Engineer: The surface this minibinder covers is a patch of helices and loops on a DUF4359 domain-containing protein from Prevotella intermedia.

The target is: MGTKMKILLRLLFLFIPFTLQAQSDWVKEAKGVALCECIKQMNMLADSTTVIIKDYSISYFIQMTDLPPQLTMEVVAYVKEHYKDYISIPQEIGGNMIGLSCWEFYHSKALDDNIRKIVSRYKPVRISKGRTNKRQKHK

The starting binder, 64 residues in three helices, is: MSEIVKEVEKAIKYADDPIEALHYLQWYLKNKGDEMSDEDIEYLLKIIKKLAEEADKVERETLQ

Modelled complex:
Amino acid sequence: MGTKMKILLRLLFLFIPFTLQAQSDWVKEAKGVALCECIKQMNMLADSTTVIIKDYSISYFIQMTDLPPQLTMEVVAYVKEHYKDYISIPQEIGGNMIGLSCWEFYHSKALDDNIRKIVSRYKPVRISKGRTNKRQKHK
Amino acid sequence: MSEIVKEVEKAIKYADDPIEALHYLQWYLKNKGDEMSDEDIEYLLKIIKKLAEEADKVERETLQ
């Protein structure tokens, strides 16, 4: 009895890469949202005239994603809460390091862990098989 | 008002600009349109026209 269980567990581990491919697409897209929002927030913080220079990257990036809006909003909320932990300023020459700071944020374990947690709450459950009627709209 | 329309209105209110809001609304129409009544869809289509005009205005002003 235990031998069949161990064999099944080993076979499941051999197929893990195939099953993770679909999940990682949303994780990748959500990390992209997080990157765009990090850059937006840091630009707003660093520029005393941030109202004049608005970063629209996230507005156009999300058009390239298939994320549910609620998922995107959770990612944005996480970034707004945590982006300041990655603020860094070069001591010797002034200016900012927004690109490097947000790259470090993007690759952080904390972001990866939280993005995967958020995405797991939205992973599709197989919903109705009885969708046989569609409404056609001419509008 | 259906729960999906309430979700859409929450997403539009959260959006920082009309380009973002338009995307959220379009996502719901594409992915949840079959779950909405004709009245709900007509309501959202009126909002999409308004958001599209606002997004076009933003795009023209940014490019100038």

How should I read the comparisons?

Analyst: Every structure and outcome here is a prediction, with no experimental test behind it. Each variant mutates the running best binder and is compared with it.

Engineer: What does H23I/N31K do?

Analyst: On binder helix 2, His23 lies against target Ile62 and Gln63 and hydrogen-bonds to the Ile62 backbone, while Asn31 grazes target Asp66. Predicted binding is weaker. The variant has no reliable pose, so neither mutation can be singled out.

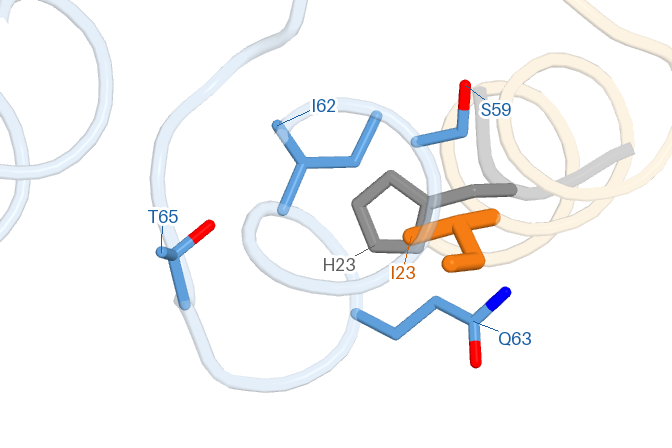
H23I is overlaid on the earlier pose near target Ser59, Ile62, Gln63 and Thr65, with the old side chain gray, the new one orange and target residues blue. The close-ups each come from a single predicted structure, whose polar contacts are dashed; the discussion ignores those that don't recur across predictions.

Engineer: And Y28G/E42Y?

Analyst: Tyr28 on binder helix 2 rests on target Pro69, and Glu42 on helix 3 has no lasting contact. The modelled interface deteriorates, leaving the binder's placement uncertain. Glycine removes a ring and tends to loosen helices, a plausible cause that this pair doesn't isolate.

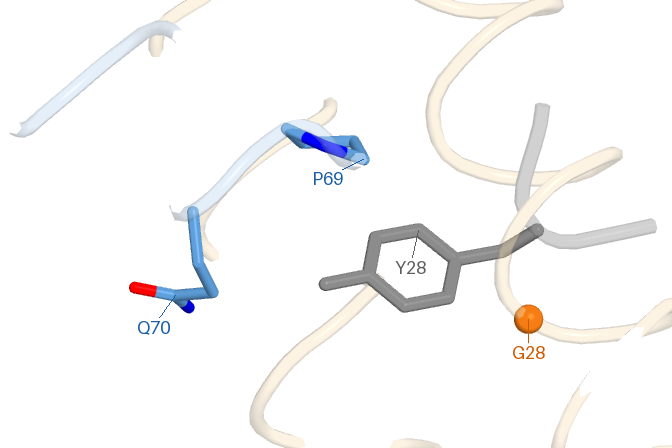
Y28G is overlaid on the earlier pose beside target Pro69 and Gln70.

Engineer: What about H23S, replacing the histidine that meets target Ile62 and Gln63?

Analyst: Predicted binding is stronger, making this the running best. Binder Ser23 still touches both residues and hydrogen-bonds to target Gln63 and the Ser59 backbone. The pose shifts, and binder Glu20 gains a salt bridge to target Lys40. A small polar side chain probably lets the helix settle more comfortably.

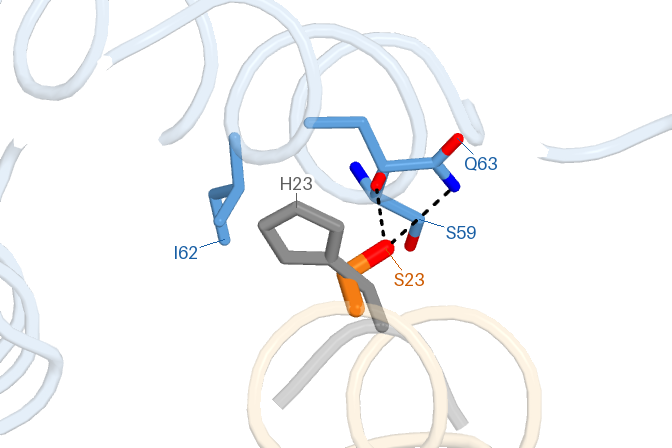
H23S is shown near target Ser59, Ile62 and Gln63, with the old binder overlaid on the new pose.

Engineer: How does I48R/T62E fare?

Analyst: Both sit on binder helix 3, where Ile48 has no consistent target contact and Thr62 brushes target Tyr56. The modelled interface improves, and both carry forward. Arg48 has no regular partner either, while Glu62 skims target Ile52, Lys54 and Tyr56. The binder moves, and its Asp17 switches its salt bridge from target Lys54 to Lys40. An acid near Lys54 may help, but the mutations aren't separated.

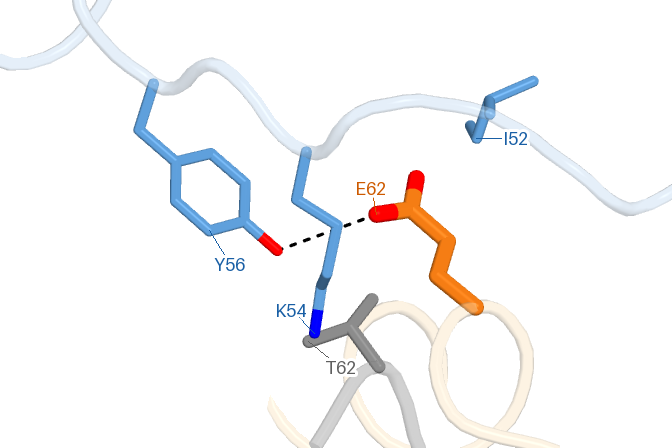
T62E is shown with target Ile52, Lys54 and Tyr56.

Engineer: What happens with E7T/E62Q?

Analyst: Glu7 on binder helix 1 hydrogen-bonds to target Gln70, and Glu62 has those light contacts. This pair gives weaker predicted binding. Thr7 loses the bond, and Gln62 only grazes target Ile52 and Ile53. Shorter reach or lost negative charge could be responsible.

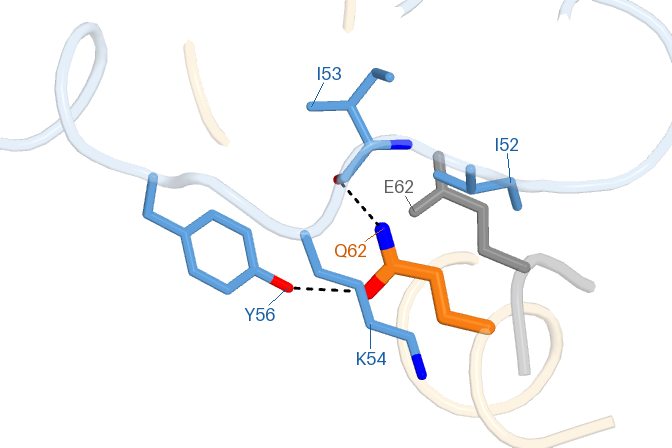
E62Q appears beside target Ile52, Ile53, Lys54 and Tyr56.

Engineer: And Y24R?

Analyst: Tyr24 on binder helix 2 nestles among target Ile62, Pro69, Thr72 and Met73. The modelled interface deteriorates sharply. Arginine keeps only Pro69 and Met73, the pose shifts, and binder Ala11 and Tyr14 lose contacts around target Met73 and Val76. A flexible, charged side chain probably suits this largely nonpolar patch poorly.

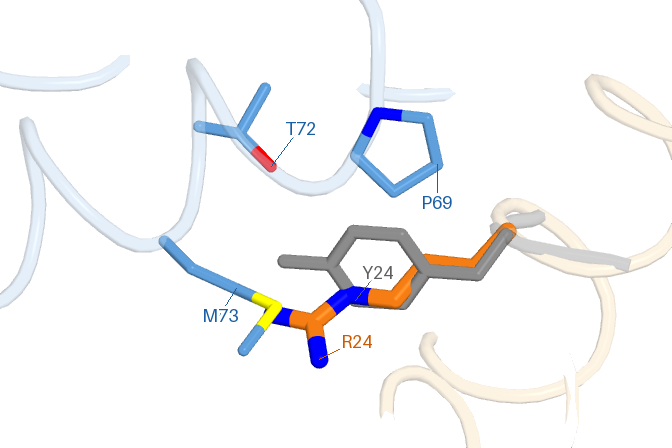
Y24R is shown near target Pro69, Thr72 and Met73, with the old binder overlaid on the new pose.

Engineer: What does Y24F do in that same patch?

Analyst: Predicted binding is weaker. Phenylalanine touches the same target residues as tyrosine, so the contacts don't explain why removing the hydroxyl matters.

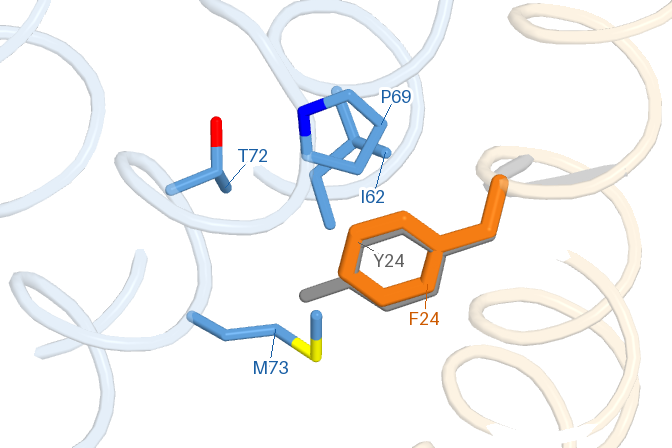
Y24F is shown among target Ile62, Pro69, Thr72 and Met73, with the old binder overlaid on the new pose.

Engineer: How about E20D/Q26H?

Analyst: On binder helix 2, Glu20 pairs with target Lys40, touches Ile62 and sits near the like-charged Glu37. Binder Gln26 leans on target Gln63. Here the modelled interface deteriorates. Those contacts persist, and Asp20 and His26 add hydrogen bonds to target Ser59 and Gln63 respectively, so the loss has no evident explanation.

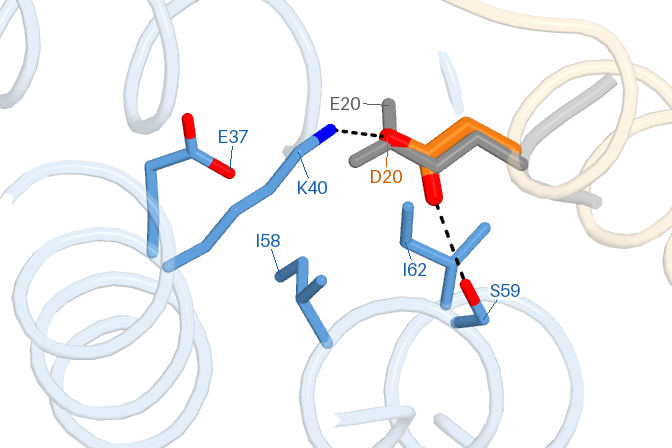
E20D appears with target Glu37, Lys40, Ile58, Ser59 and Ile62.

Engineer: What comes of D16V/Q64T?

Analyst: Asp16, in a binder loop, forms salt bridges with target Lys40 and Lys80, close to Glu37. The binder's terminal Gln64 has no stable contact. Predicted binding is much weaker, and no dependable pose emerges. Valine cannot pair with lysines, which is the likelier cause, though both mutations come together.

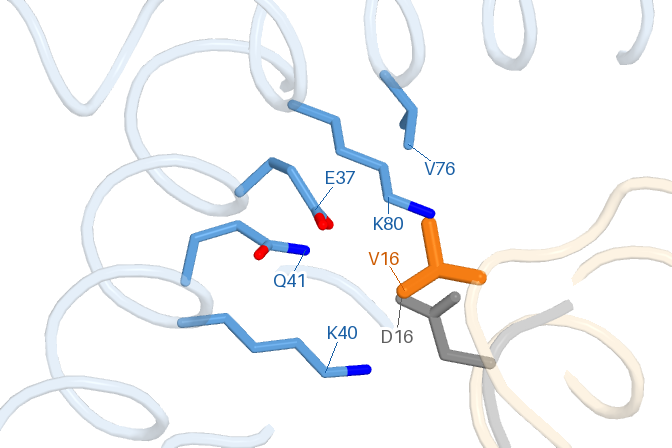
D16V is shown with target Glu37, Lys40, Gln41, Val76 and Lys80.

Engineer: And Y24M/Q26N?

Analyst: Binder Tyr24 spans the patch from target Ile62 to Met73, and Gln26 meets target Gln63. The modelled interface deteriorates greatly. Met24 retains only target Ile62, and binder Ala11 loses target Met73, while Asn26 keeps its partner and adds a hydrogen bond. That suggests the missing ring as the main cost.

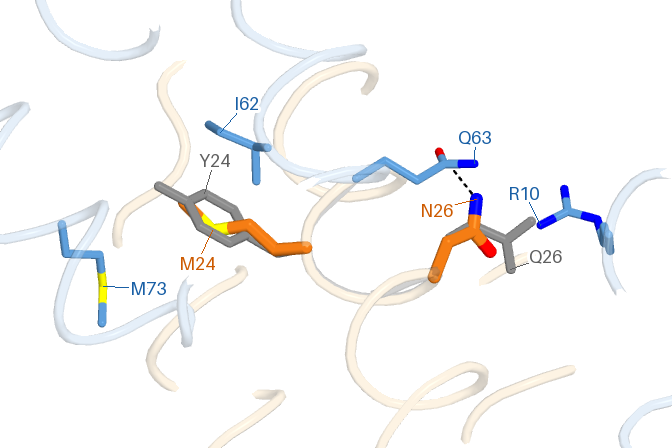
Y24M/Q26N is shown with target Arg10, Ile62, Gln63 and Met73, with the old binder overlaid on the new pose.

Engineer: Where does A11I/I19Y land?

Analyst: Ala11 on binder helix 1 touches target Met73, and Ile19 on helix 2 touches target Tyr56. Predicted binding is far weaker. Both contacts survive and Tyr19 adds target Ile53, but binder Tyr14 loses its backbone hydrogen bonds and its contact with target Val76. Extra bulk at either site may displace helix 1.

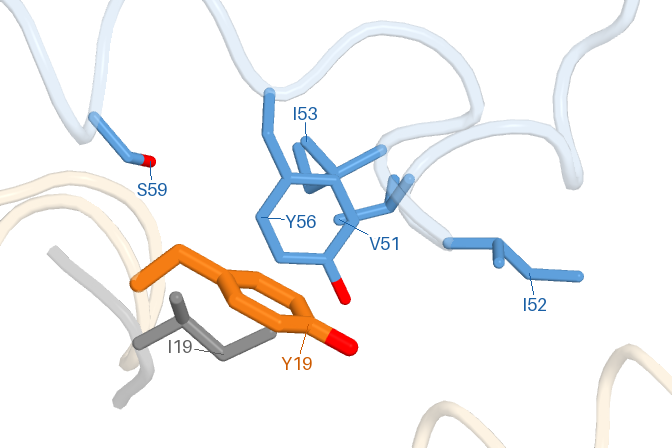
I19Y appears among target Val51, Ile52, Ile53, Tyr56 and Ser59.

Engineer: What about Y28M?

Analyst: In the running best, Tyr28 covers target Pro69 and hydrogen-bonds to Gln70. With methionine, predicted binding is weaker. The proline contact remains, but Gln70 loses its bonds to both this position and binder Glu7. Tyrosine seems useful for combining a ring with a polar tip.

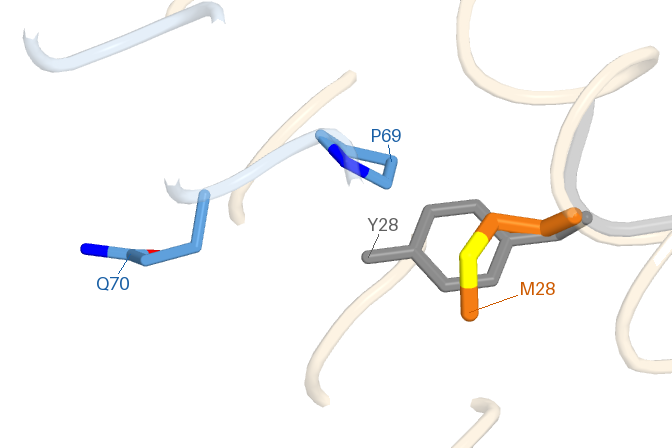
Y28M is shown beside target Pro69 and Gln70.

Engineer: And Y14E/Y24Q?

Analyst: Tyr14 on binder helix 1 lies against target Met73 and Val76 and bonds to the Met73 and Ala77 backbones. Binder Tyr24 fills the neighbouring patch. The modelled interface deteriorates severely, with no trustworthy pose. Trading both rings for polar chains probably removes too much nonpolar packing.

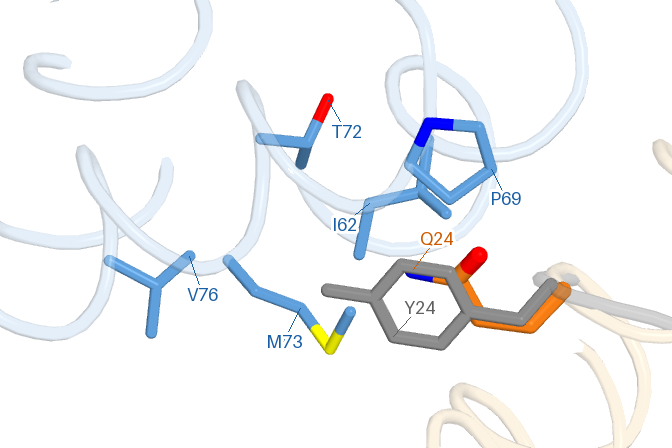
Y24Q is overlaid on the earlier pose among target Ile62, Pro69, Thr72, Met73 and Val76.

Engineer: How does Y14F/D17N compare?

Analyst: Binder Tyr14 has the contacts just described, and loop residue Asp17 pairs with target Lys40. Predicted binding is stronger, so both mutations join the running best. Phe14 sits against target Met73, Val76 and Ala77, and Asn17 meets target Ile52. Binder Glu20 adds packing against target Lys40, while Tyr24 loses target Thr72. The old hydroxyl bonds and salt bridge appear dispensable, though either mutation could supply the gain.

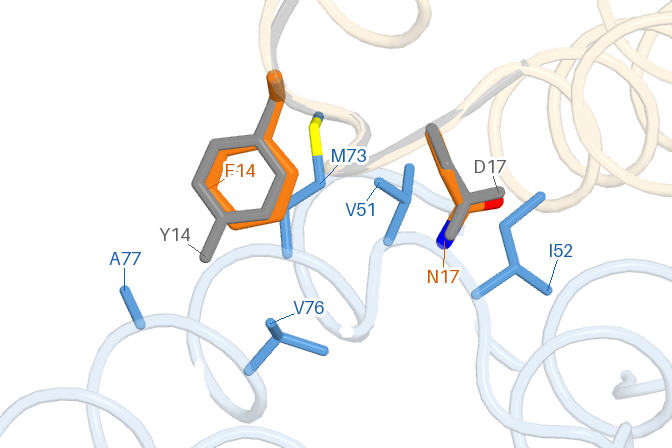
Y14F/D17N is shown with target Val51, Ile52, Met73, Val76 and Ala77, with the old binder overlaid on the new pose.

Engineer: What does S23Y do?

Analyst: Binder Ser23 tucks against target Ser59, Ile62 and Gln63, bonding to the Ser59 backbone. The modelled interface deteriorates. Tyrosine bonds instead to the target's Ile62 and Thr65 backbones, the pose shifts, and binder Asn17 and Ile19 leave target Ile52. As with histidine and isoleucine here, size may be the problem.

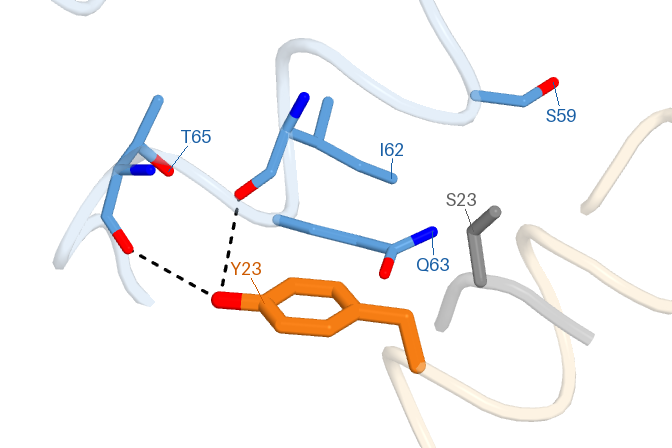
S23Y appears with target Ser59, Ile62, Gln63 and Thr65.

Engineer: And D16F, replacing the acid that bridges target Lys40 and Lys80?

Analyst: Predicted binding is much weaker. Phenylalanine merely brushes Lys40, and the binder shifts. Together with the valine variant, this suggests that the lysines need an acidic partner here, despite target Glu37 nearby.

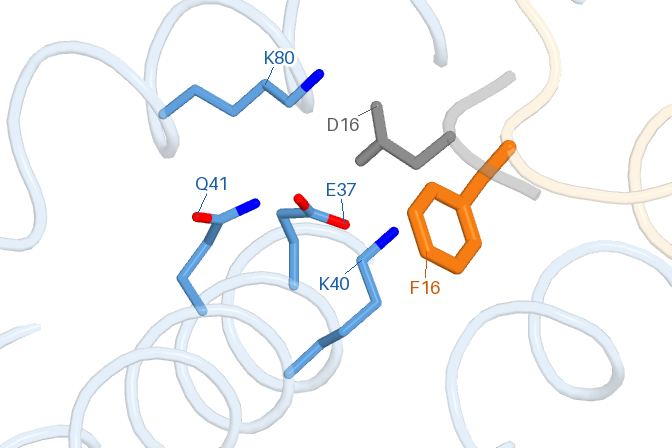
D16F is shown with target Glu37, Lys40, Gln41 and Lys80.

Engineer: What about E62D?

Analyst: Binder Glu62 now hydrogen-bonds to the backbone of target Val51. Predicted binding is essentially unchanged, and the running best keeps glutamate. Aspartate makes the same bond, so either length seems adequate.

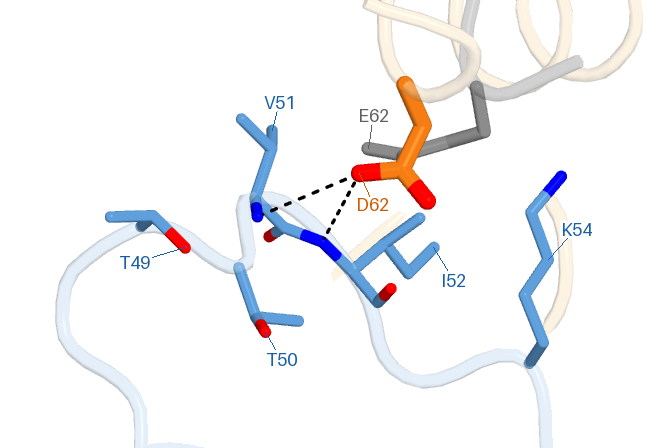
E62D appears beside target Thr49, Thr50, Val51, Ile52 and Lys54.

Engineer: How does E20Q/Y24F fare?

Analyst: Binder Glu20 pairs with target Lys40 and touches Ile62, while binder Tyr24 contacts target Ile62, Pro69 and Met73. The modelled interface deteriorates. Gln20 trades the salt bridge for a hydrogen bond to target Ser59, and Phe24 exchanges target Met73 for Thr72. In the shifted pose, binder Asp16 loses target Lys80. Lost charge pairing may contribute, but Y24F is already unfavorable alone.

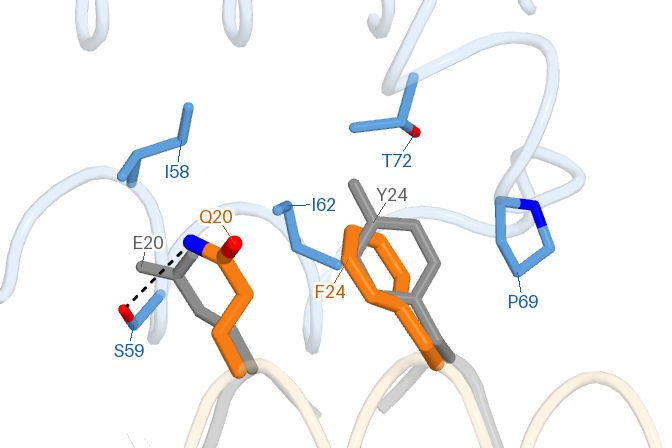
E20Q/Y24F is shown with target Ile58, Ser59, Ile62, Pro69 and Thr72, with the old binder overlaid on the new pose.

Engineer: Which design is best overall?

Analyst: The one carrying Y14F/D17N/H23S/I48R/T62E. Its predicted binding is far stronger than the starting binder's, and its interface is confidently modelled.

Its sequence is: MSEIVKEVEKAIKFADNPIEALSYLQWYLKNKGDEMSDEDIEYLLKIRKKLAEEADKVEREELQ

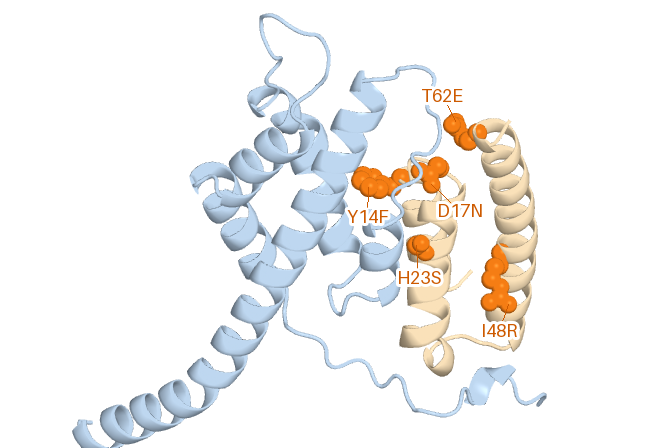
The whole final complex shows the target in pale blue and the binder in pale orange, with side chains that differ from the start as orange spheres.

Engineer: So what does this target want from a binder?

Analyst: The predictions favor aromatic rings over the target's nonpolar surface around Ile62, Pro69, Met73 and Val76. The binder supplies Phe14, Tyr24 and Tyr28, alongside a small Ala11 and the never-varied Trp27. They also favor acids facing the target's lysines, most clearly binder Asp16 for Lys40 and Lys80, supported by Glu20. Binder position 23 does best with a small, polar serine, and position 62 accepts either acid. Phe14, Asn17, Arg48 and Glu62 enter the binder in pairs, so their individual benefits remain uncertain.

The predictions argue against nonpolar residues at binder position 16, bulk at 23, enlarging 11 and 19 together, and replacing Tyr24 or Tyr28. An added hydrogen bond is no guarantee of a better modelled interface, especially when packing or charge pairing is lost elsewhere.